User: What is the target?

Advisor: It is a GH26 domain-containing protein from an unclassified Nocardioides, possibly just one domain of it.

User: I have these sequences.

Target: MTEPWLTQLIGDLEEEFETCGIMGLYHFTWWQQIGSRPDERDLIVARAREAYAVFVQRHPEAWLGWITWPGMEPELARRADPGTELDFILDPDSSPDTPLLVLVDGTEA

Starting antibody Fv: VH: EVQLVESGGGLVQPGGSLRLSCAASGFSFLKYSIHWVRQAPGKGLEWVASIYAGGGSTSYADSVKGRFTISADTSKNTAYLQMNSLRAEDTAVYYCARTMGAYYYGYPGYLLYWGQGTLVTVSS VL: DIQMTQSPSSLSASVGDRVTITCRASQSIDTALAWYQQKPGKAPKLLIYSASRLASGVPSRFSGSRSGTDFTLTISSLQPEDFATYYCQQALSYPVTFGQGTKVEIK

The predicted pose of the binder on its target:
Amino acid sequence: MTEPWLTQLIGDLEEEFETCGIMGLYHFTWWQQIGSRPDERDLIVARAREAYAVFVQRHPEAWLGWITWPGMEPELARRADPGTELDFILDPDSSPDTPLLVLVDGTEA
Amino acid sequence: EVQLVESGGGLVQPGGSLRLSCAASGFSFLKYSIHWVRQAPGKGLEWVASIYAGGGSTSYADSVKGRFTISADTSKNTAYLQMNSLRAEDTAVYYCARTMGAYYYGYPGYLLYWGQGTLVTVSS
Amino acid sequence: DIQMTQSPSSLSASVGDRVTITCRASQSIDTALAWYQQKPGKAPKLLIYSASRLASGVPSRFSGSRSGTDFTLTISSLQPEDFATYYCQQALSYPVTFGQGTKVEIK
Repeated sequence: MTEPWLTQLIGDLEEEFETCGIMGLYHFTWWQQIGSRPDERDLIVARAREAYAVFVQRHPEAWLGWITWPGMEPELARRADPGTELDFILDPDSSPDTPLLVLVDGTEA
Repeated sequence: EVQLVESGGGLVQPGGSLRLSCAASGFSFLKYSIHWVRQAPGKGLEWVASIYAGGGSTSYADSVKGRFTISADTSKNTAYLQMNSLRAEDTAVYYCARTMGAYYYGYPGYLLYWGQGTLVTVSS
Repeated sequence: DIQMTQSPSSLSASVGDRVTITCRASQSIDTALAWYQQKPGKAPKLLIYSASRLASGVPSRFSGSRSGTDFTLTISSLQPEDFATYYCQQALSYPVTFGQGTKVEIK
């Protein structure tokens, strides 16, 4: 992990994950989208996929889940099926009731 | 080290105005929400307002709606509370606080980091 | 709006006592409940989030539990530094609301 953008993104993601024990997959794109142009979407998603691969390799305790209740509560997450398509975008028109992909810290189980 | 420092408190007459500042450091200002919570002398905690600096989303308690405005200057990592038409019942210590987790719209979450507060006294 | 009703408003206890404080939400908030400790002249400090999870650095004598809309903060063996005022807060929706507080005093 030698690219400055990747090092900073992983550091930011690790801070969130360690503090809360849960984070939405949109966290992989959220900070990159601030100040970006609409035509940069494919690059931002590609970077999120790269960061995701690095993050899960560094954090084997993390598991992929769905959360459908309106809060970021680790106890409410349910394991996603194997092969679930990763979605790194938070739809600005969705509500908290809309299912959201999350990573959950399994260390505390 | 996460740090929040309030300033701008003081003595003001009823009907007057005051602007509080919450200077933030040690974290990515655009990722989190900042809340203002006040506490009248000898009383409990009362939430006042919140802002998500990354997107400008704001929320207000009914007791301050139309009189108070929360804002942020992302270039200075500072949130502001503009307080107009002040009343005696606005007398309180005003705290700013940062959420534990990053922004999630519609979900206020938990308040992990707090400043030390700034006193506002509204008295004639 | 979600009201948080906290009880008792105050209590007296001795070092070593088991102390319980309750908070009731006026409607379902699932696990979105925090407990804060506040000492005179200081900002509140987050103790418990998600009803039962300890914030970093909080001693294990503090615990939280939920039964429906009823929430309990327990201090298993009260220490001198635990004499403070405790507040609950629902974290589910705006407006953010707190309980009225429970003052824990030396007996």

Where is the site?

Advisor: Numbering runs sequentially along each chain, with HC and LC marking the antibody's heavy and light chains. HC CDR3 reaches target helix residues E16, C20, Y26 and W30 and loop residues G71 to E73, L90 and S94, while the LC meets P70 and E73 to E75. All structures and binding effects here are computed, not measured, however plausible they seem.

User: Following HC K31->V, how does binding compare with the start?

Advisor: It is predicted to be worse. The CDR1 lysine only grazes target D12 and W31, yet valine leaves no reliable pose. Losing a positive charge near an acid may matter.

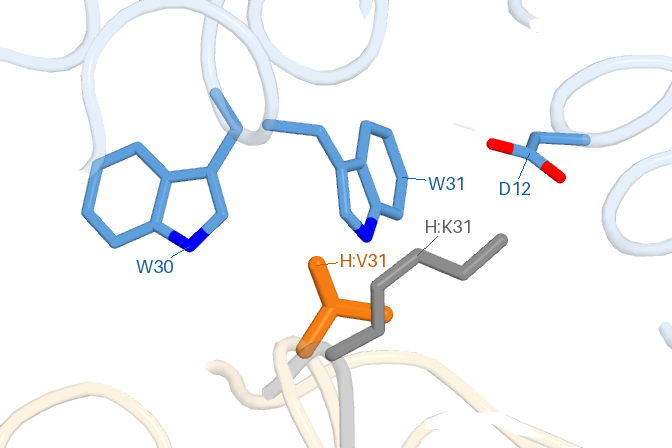
HC K31->V laid onto the earlier pose near target D12, W30 and W31, with the old side chain gray, the new orange and the target blue. Dashes in these pictures mark polar contacts in a single prediction; the text counts only contacts that most of the models share.

User: What does HC G101->S/Y105->F/L112->V do to affinity?

Advisor: It reduces predicted affinity, and the pose becomes uncertain. Phenylalanine lacks the hydroxyl for HC Y105's hydrogen bond to target S94, and the other two positions had only faint contacts. No single swap can be blamed.

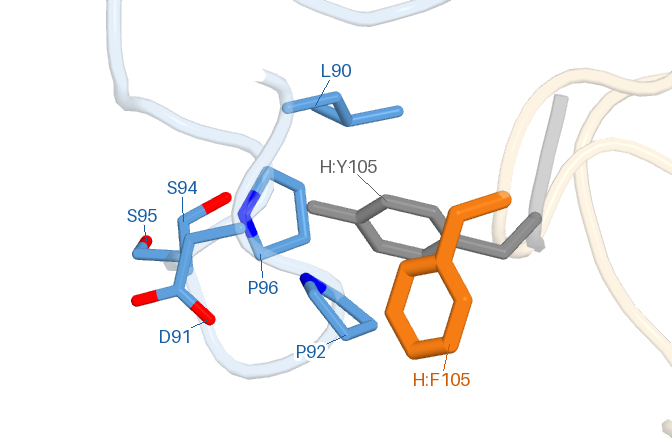
HC Y105->F near target L90, P92 and S94.

User: Does HC Y105->P hold on as well as the start?

Advisor: Yes, and better in the model, so it becomes the current lead. Proline keeps the contact with target L90 and gives up the S94 hydrogen bond, which is evidently dispensable. HC Y107 gains target M72 and LC D30 gains L76, perhaps because proline stiffens CDR3 in a useful shape.

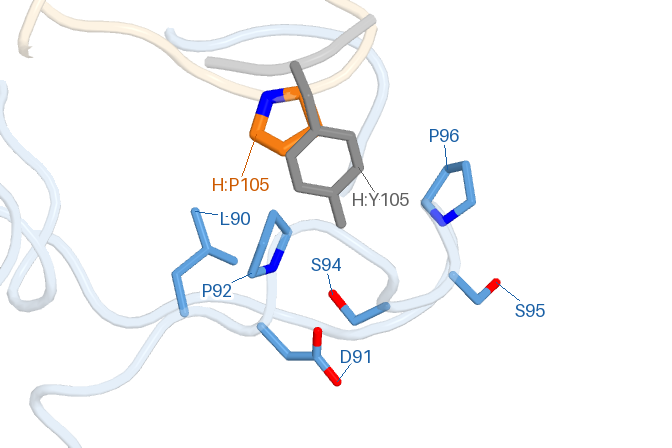
HC Y105->P near target L90, P92 and S94.

User: Is HC K31->V on this new lead a stronger binder?

Advisor: No, it is predicted to be far weaker. The lysine brushes target D12 and E16, and valine again yields no dependable pose, consistent with a useful charge attraction.

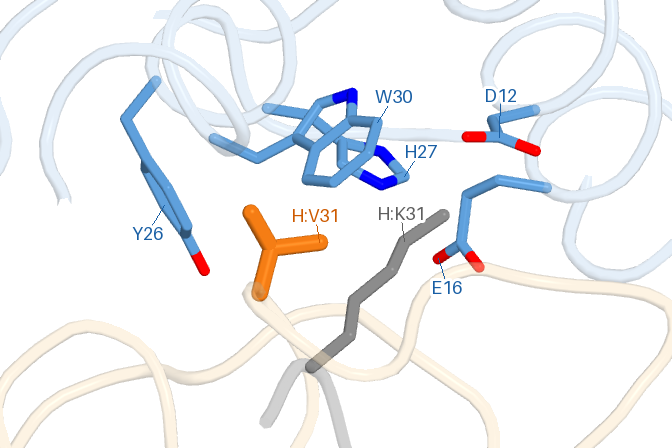
HC K31->V near target D12, E16 and W30.

User: How does HC Y52->R/LC D30->I compare?

Advisor: Its predicted binding is far worse. Arginine rests against target W30 without the tyrosine's hydrogen bond, while isoleucine keeps L76 and adds P70. HC P105 also loses target L90. The missing bond is a plausible cause, but the swaps are not separated.

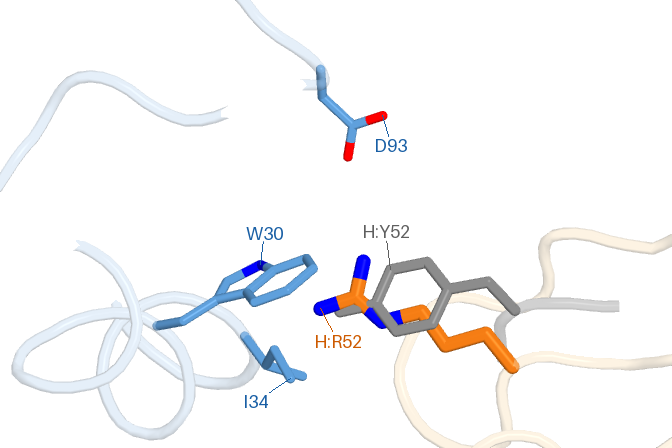
HC Y52->R near target W30, I34 and D93.

User: What does HC Y107->L do to affinity?

Advisor: It lowers it in the prediction. Tyrosine lies against target G71 and M72 and hydrogen-bonds to E73, whereas leucine merely skims P70 to M72. LC D30 loses target L76 too. This spot seems to need more than a nonpolar side chain.

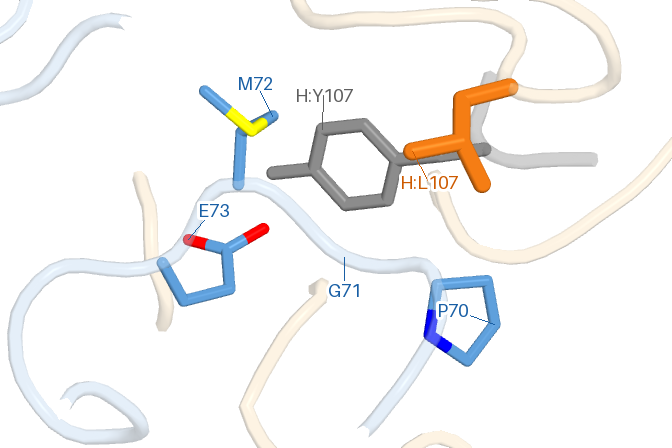
HC Y107->L near target P70, G71, M72 and E73.

User: Does HC L30->Y/Y110->D/LC L92->I still hold on as well?

Advisor: No, the modelled hold is far weaker, with no trustworthy pose. The original residues meet target I34, E73 and P70, respectively. Replacing HC Y110's hydrogen bond with a negative charge beside target E73 could be repulsive, though the other swaps may contribute.

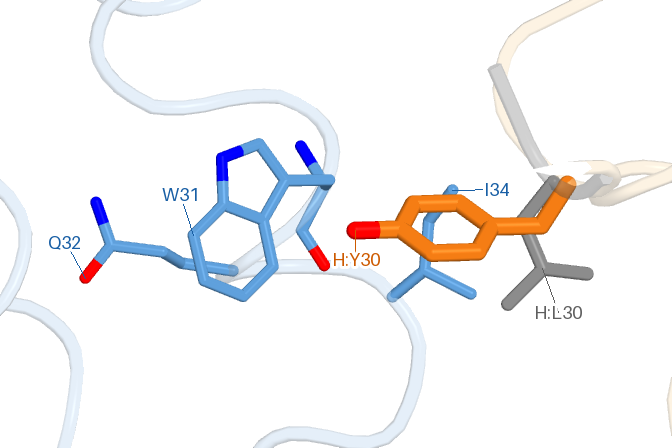
HC L30->Y laid onto the earlier pose near target W31, Q32 and I34.

User: Is HC Y32->I/A102->P/Y107->V stronger?

Advisor: No, it is expected to be far weaker, and no pose is convincing. Proline has no backbone NH, which may break HC A102's backbone bond to target E16. Valine cannot make HC Y107's bond to target E73, and HC Y32's light touch on E16 is also at stake. Their shares are unknown.

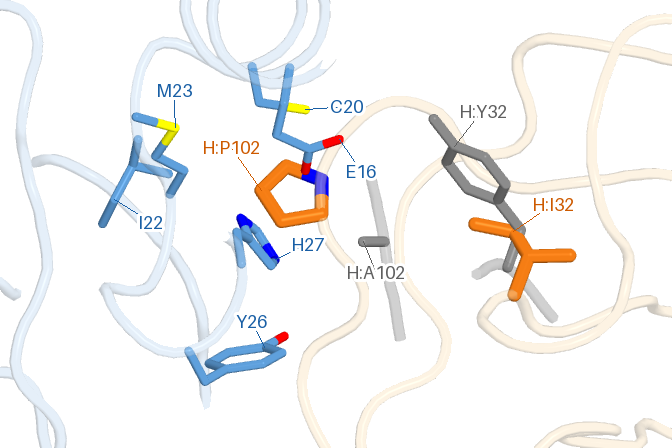
HC A102->P/Y32->I laid onto the earlier pose near target E16, Y26 and H27.

User: Following LC Y49->I, how does binding compare?

Advisor: It is predicted to be far worse. This framework tyrosine hydrogen-bonds to the backbone of target T19, while isoleucine makes no lasting contact. HC Y103 loses target W30, LC T31 its bond to E73, and LC R53 its contact with P74, suggesting the tyrosine steadies the wider interface.

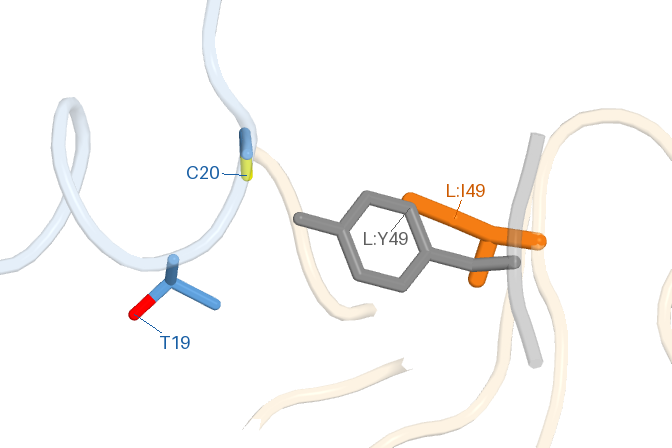
LC Y49->I near target T19 and C20.

User: What does HC K31->Y do to affinity?

Advisor: Computed affinity drops sharply, and the pose is unresolved. Like valine, tyrosine offers no positive charge to target D12 and E16, although the lysine's faint contacts hardly explain so large an effect.

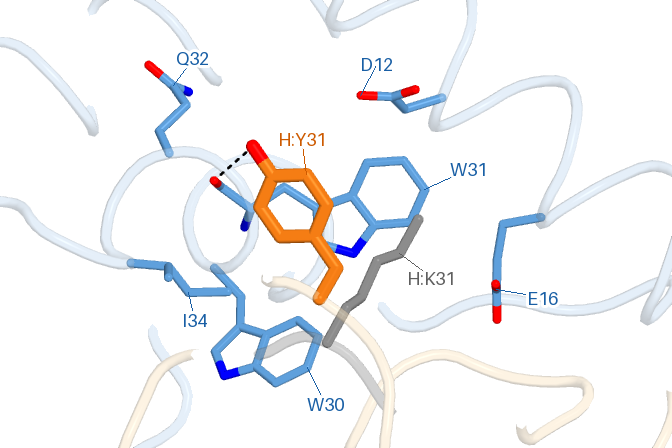
HC K31->Y near target D12, E16 and W31.

User: Does HC G101->H hold on as well?

Advisor: No, less well in the model. Glycine sits lightly by target E16 and C20. Histidine presses against C20 and M72, and HC Y107 gains target W69, so contacts do not explain the decline. The loop may need glycine's backbone freedom.

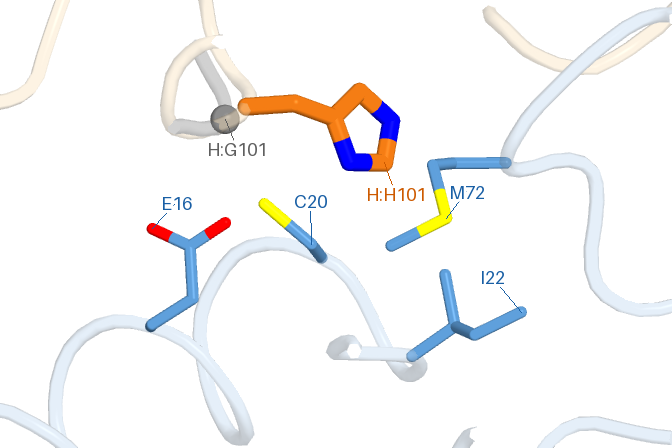
HC G101->H near target E16, C20 and M72.

User: Is LC Y49->D stronger?

Advisor: No, it is predicted to be far weaker, without a credible pose. Aspartate is polar but probably too short to reach the target T19 backbone. Like isoleucine, it also lacks the ring.

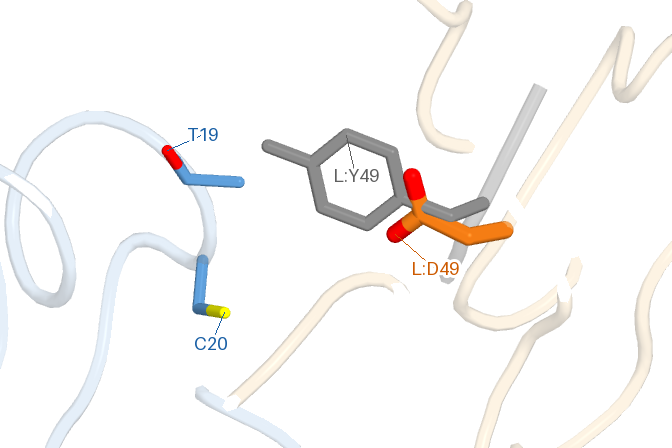
LC Y49->D near target T19 and C20.

User: How does HC Y104->P compare?

Advisor: Predicted binding is comparable, and the lead is unchanged. Proline keeps target M72 and trades L100 for Y26 and W69. HC A102 gains backbone bonds to target Y26 and H27, while HC Y103 exchanges its Y26 bond and W30 contact for M72. LC L92 loses target P70. Gains and losses seem to cancel.

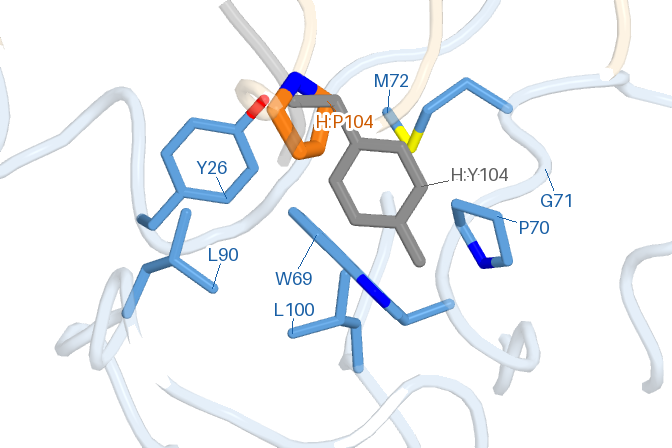
HC Y104->P near target Y26, W69, M72 and L100.

User: What does HC G55->L/LC D30->Y do to affinity?

Advisor: It raises predicted affinity, making this the current lead. Leucine reaches target W30 and P92, where glycine had no stable contact, and tyrosine covers P70 as well as L76. Either or both may help by burying nonpolar surface, despite the loss of LC R53's salt bridge to target E75.

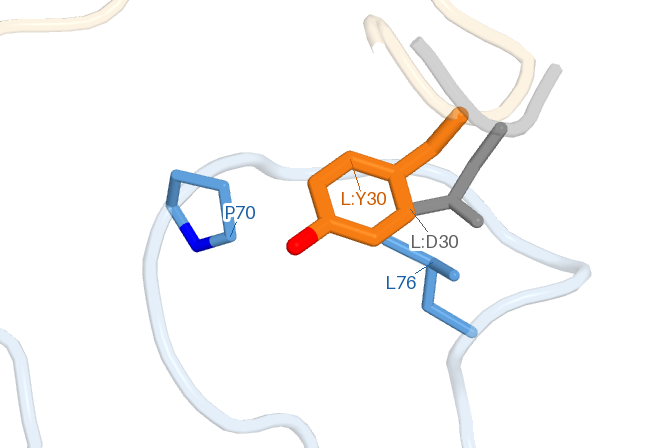
LC D30->Y near target P70 and L76.

User: Does HC G106->R/Y107->Q/LC L92->F still hold on as well?

Advisor: Yes, and better by prediction, so all three carry forward. Where glycine grazed target W69, arginine bonds to the P92 and S94 backbones and leans on P96. Glutamine trades tyrosine's contacts for bonds to the target P70 and M72 backbones, and phenylalanine adds W69 to P70. LC S50 and R53 gain polar links to target E75, though HC Y104 loses W69, LC T31 loses E75 and LC A32 loses E73. The credit cannot be divided from this variant.

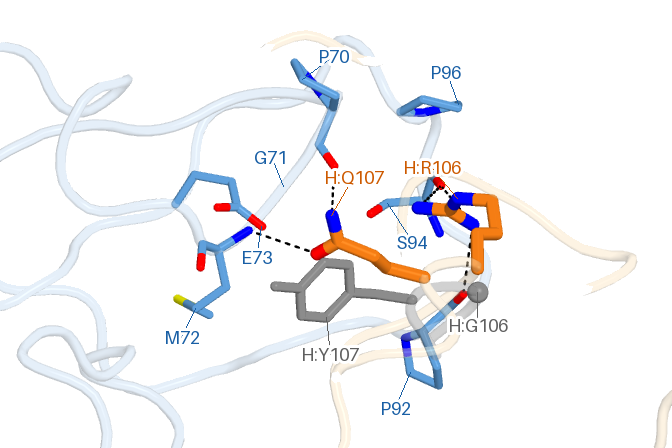
HC G106->R/Y107->Q near target P70, M72, P92 and S94.

User: Is HC R106->V stronger?

Advisor: No, weaker in the model. Valine touches target W69 and P96 but cannot replace the bonds to the P92 and S94 backbones. HC Q107's bond to target M72 and LC S50's to E75 also disappear. Arginine's reach and hydrogen-bond donors appear useful.

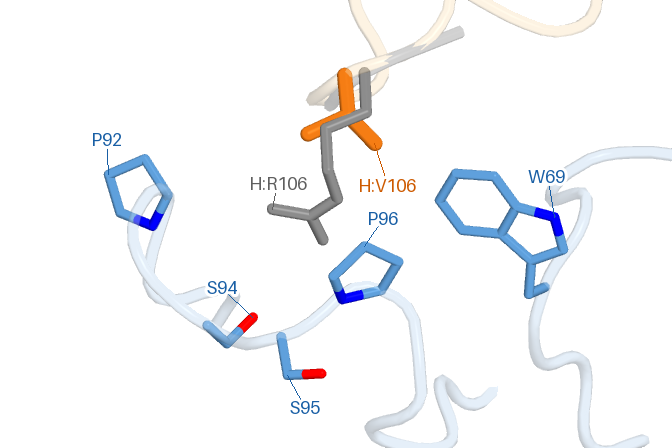
HC R106->V near target W69, P92, S94 and P96.

User: Following HC Q107->Y, how does binding compare?

Advisor: It is predicted to be better, and this becomes the current lead. Tyrosine drops the bond to target P70, keeps that to the M72 backbone, bonds to E73 and spreads across W69 and G71 to E73. LC T31 regains target E75. The earlier gain therefore probably came despite glutamine.

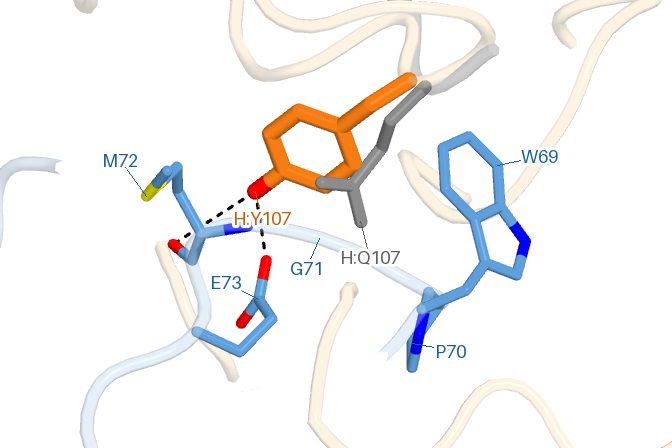
HC Q107->Y near target W69, G71, M72 and E73.

User: What does HC K31->V/G54->S do to affinity?

Advisor: It reduces computed affinity. Valine adds target W30 to the lysine's W31 contact, while serine loses glycine's slight touch on I34. HC Y32 gains a bond to target E16, but HC L55 loses W30. This fits the earlier lysine swaps, though serine may share the blame.

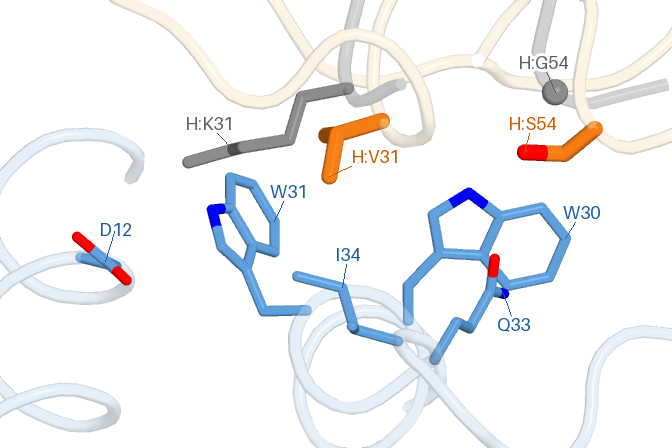
HC K31->V/G54->S near target D12, W30, W31 and I34.

User: Which design is best overall?

Advisor: The one carrying HC G55->L/Y105->P/G106->R and LC D30->Y/L92->F. It is predicted to bind far better than the start, with a confidently modelled interface.

Final sequence: VH: EVQLVESGGGLVQPGGSLRLSCAASGFSFLKYSIHWVRQAPGKGLEWVASIYAGLGSTSYADSVKGRFTISADTSKNTAYLQMNSLRAEDTAVYYCARTMGAYYPRYPGYLLYWGQGTLVTVSS VL: DIQMTQSPSSLSASVGDRVTITCRASQSIYTALAWYQQKPGKAPKLLIYSASRLASGVPSRFSGSRSGTDFTLTISSLQPEDFATYYCQQAFSYPVTFGQGTKVEIK

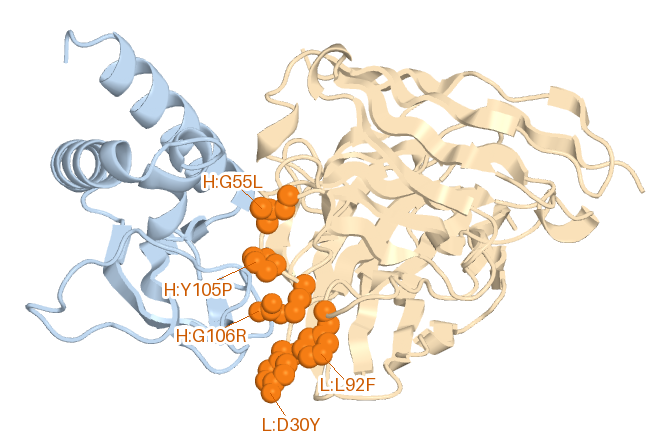
The whole final complex, target pale blue and binder pale orange, with side chains that differ from the start as orange spheres.

User: What does this target want from a binder?

Advisor: The predictions favor an interface centered on HC CDR3: glycine at 101, proline at 105 against target L90, a long hydrogen-bond donor such as arginine at 106 for the P92 and S94 backbones, and tyrosine at 107 for the W69 to E73 loop. They also favor lysine at HC 31 and tyrosine at LC 49, reaching target T19.

Evidence from combined swaps supports nonpolar bulk at HC 55 by target W30 and P92, aromatic rings at LC 30 and 92 around P70, and keeping HC Y52, A102 and Y110 for their bonds to target W30, E16 and E73. HC 104 tolerates proline.

The predictions argue against valine or tyrosine at HC 31, histidine at HC 101, aliphatic replacements at HC 106 and 107, and shortening LC Y49. Extra contacts alone do not ensure better predicted binding.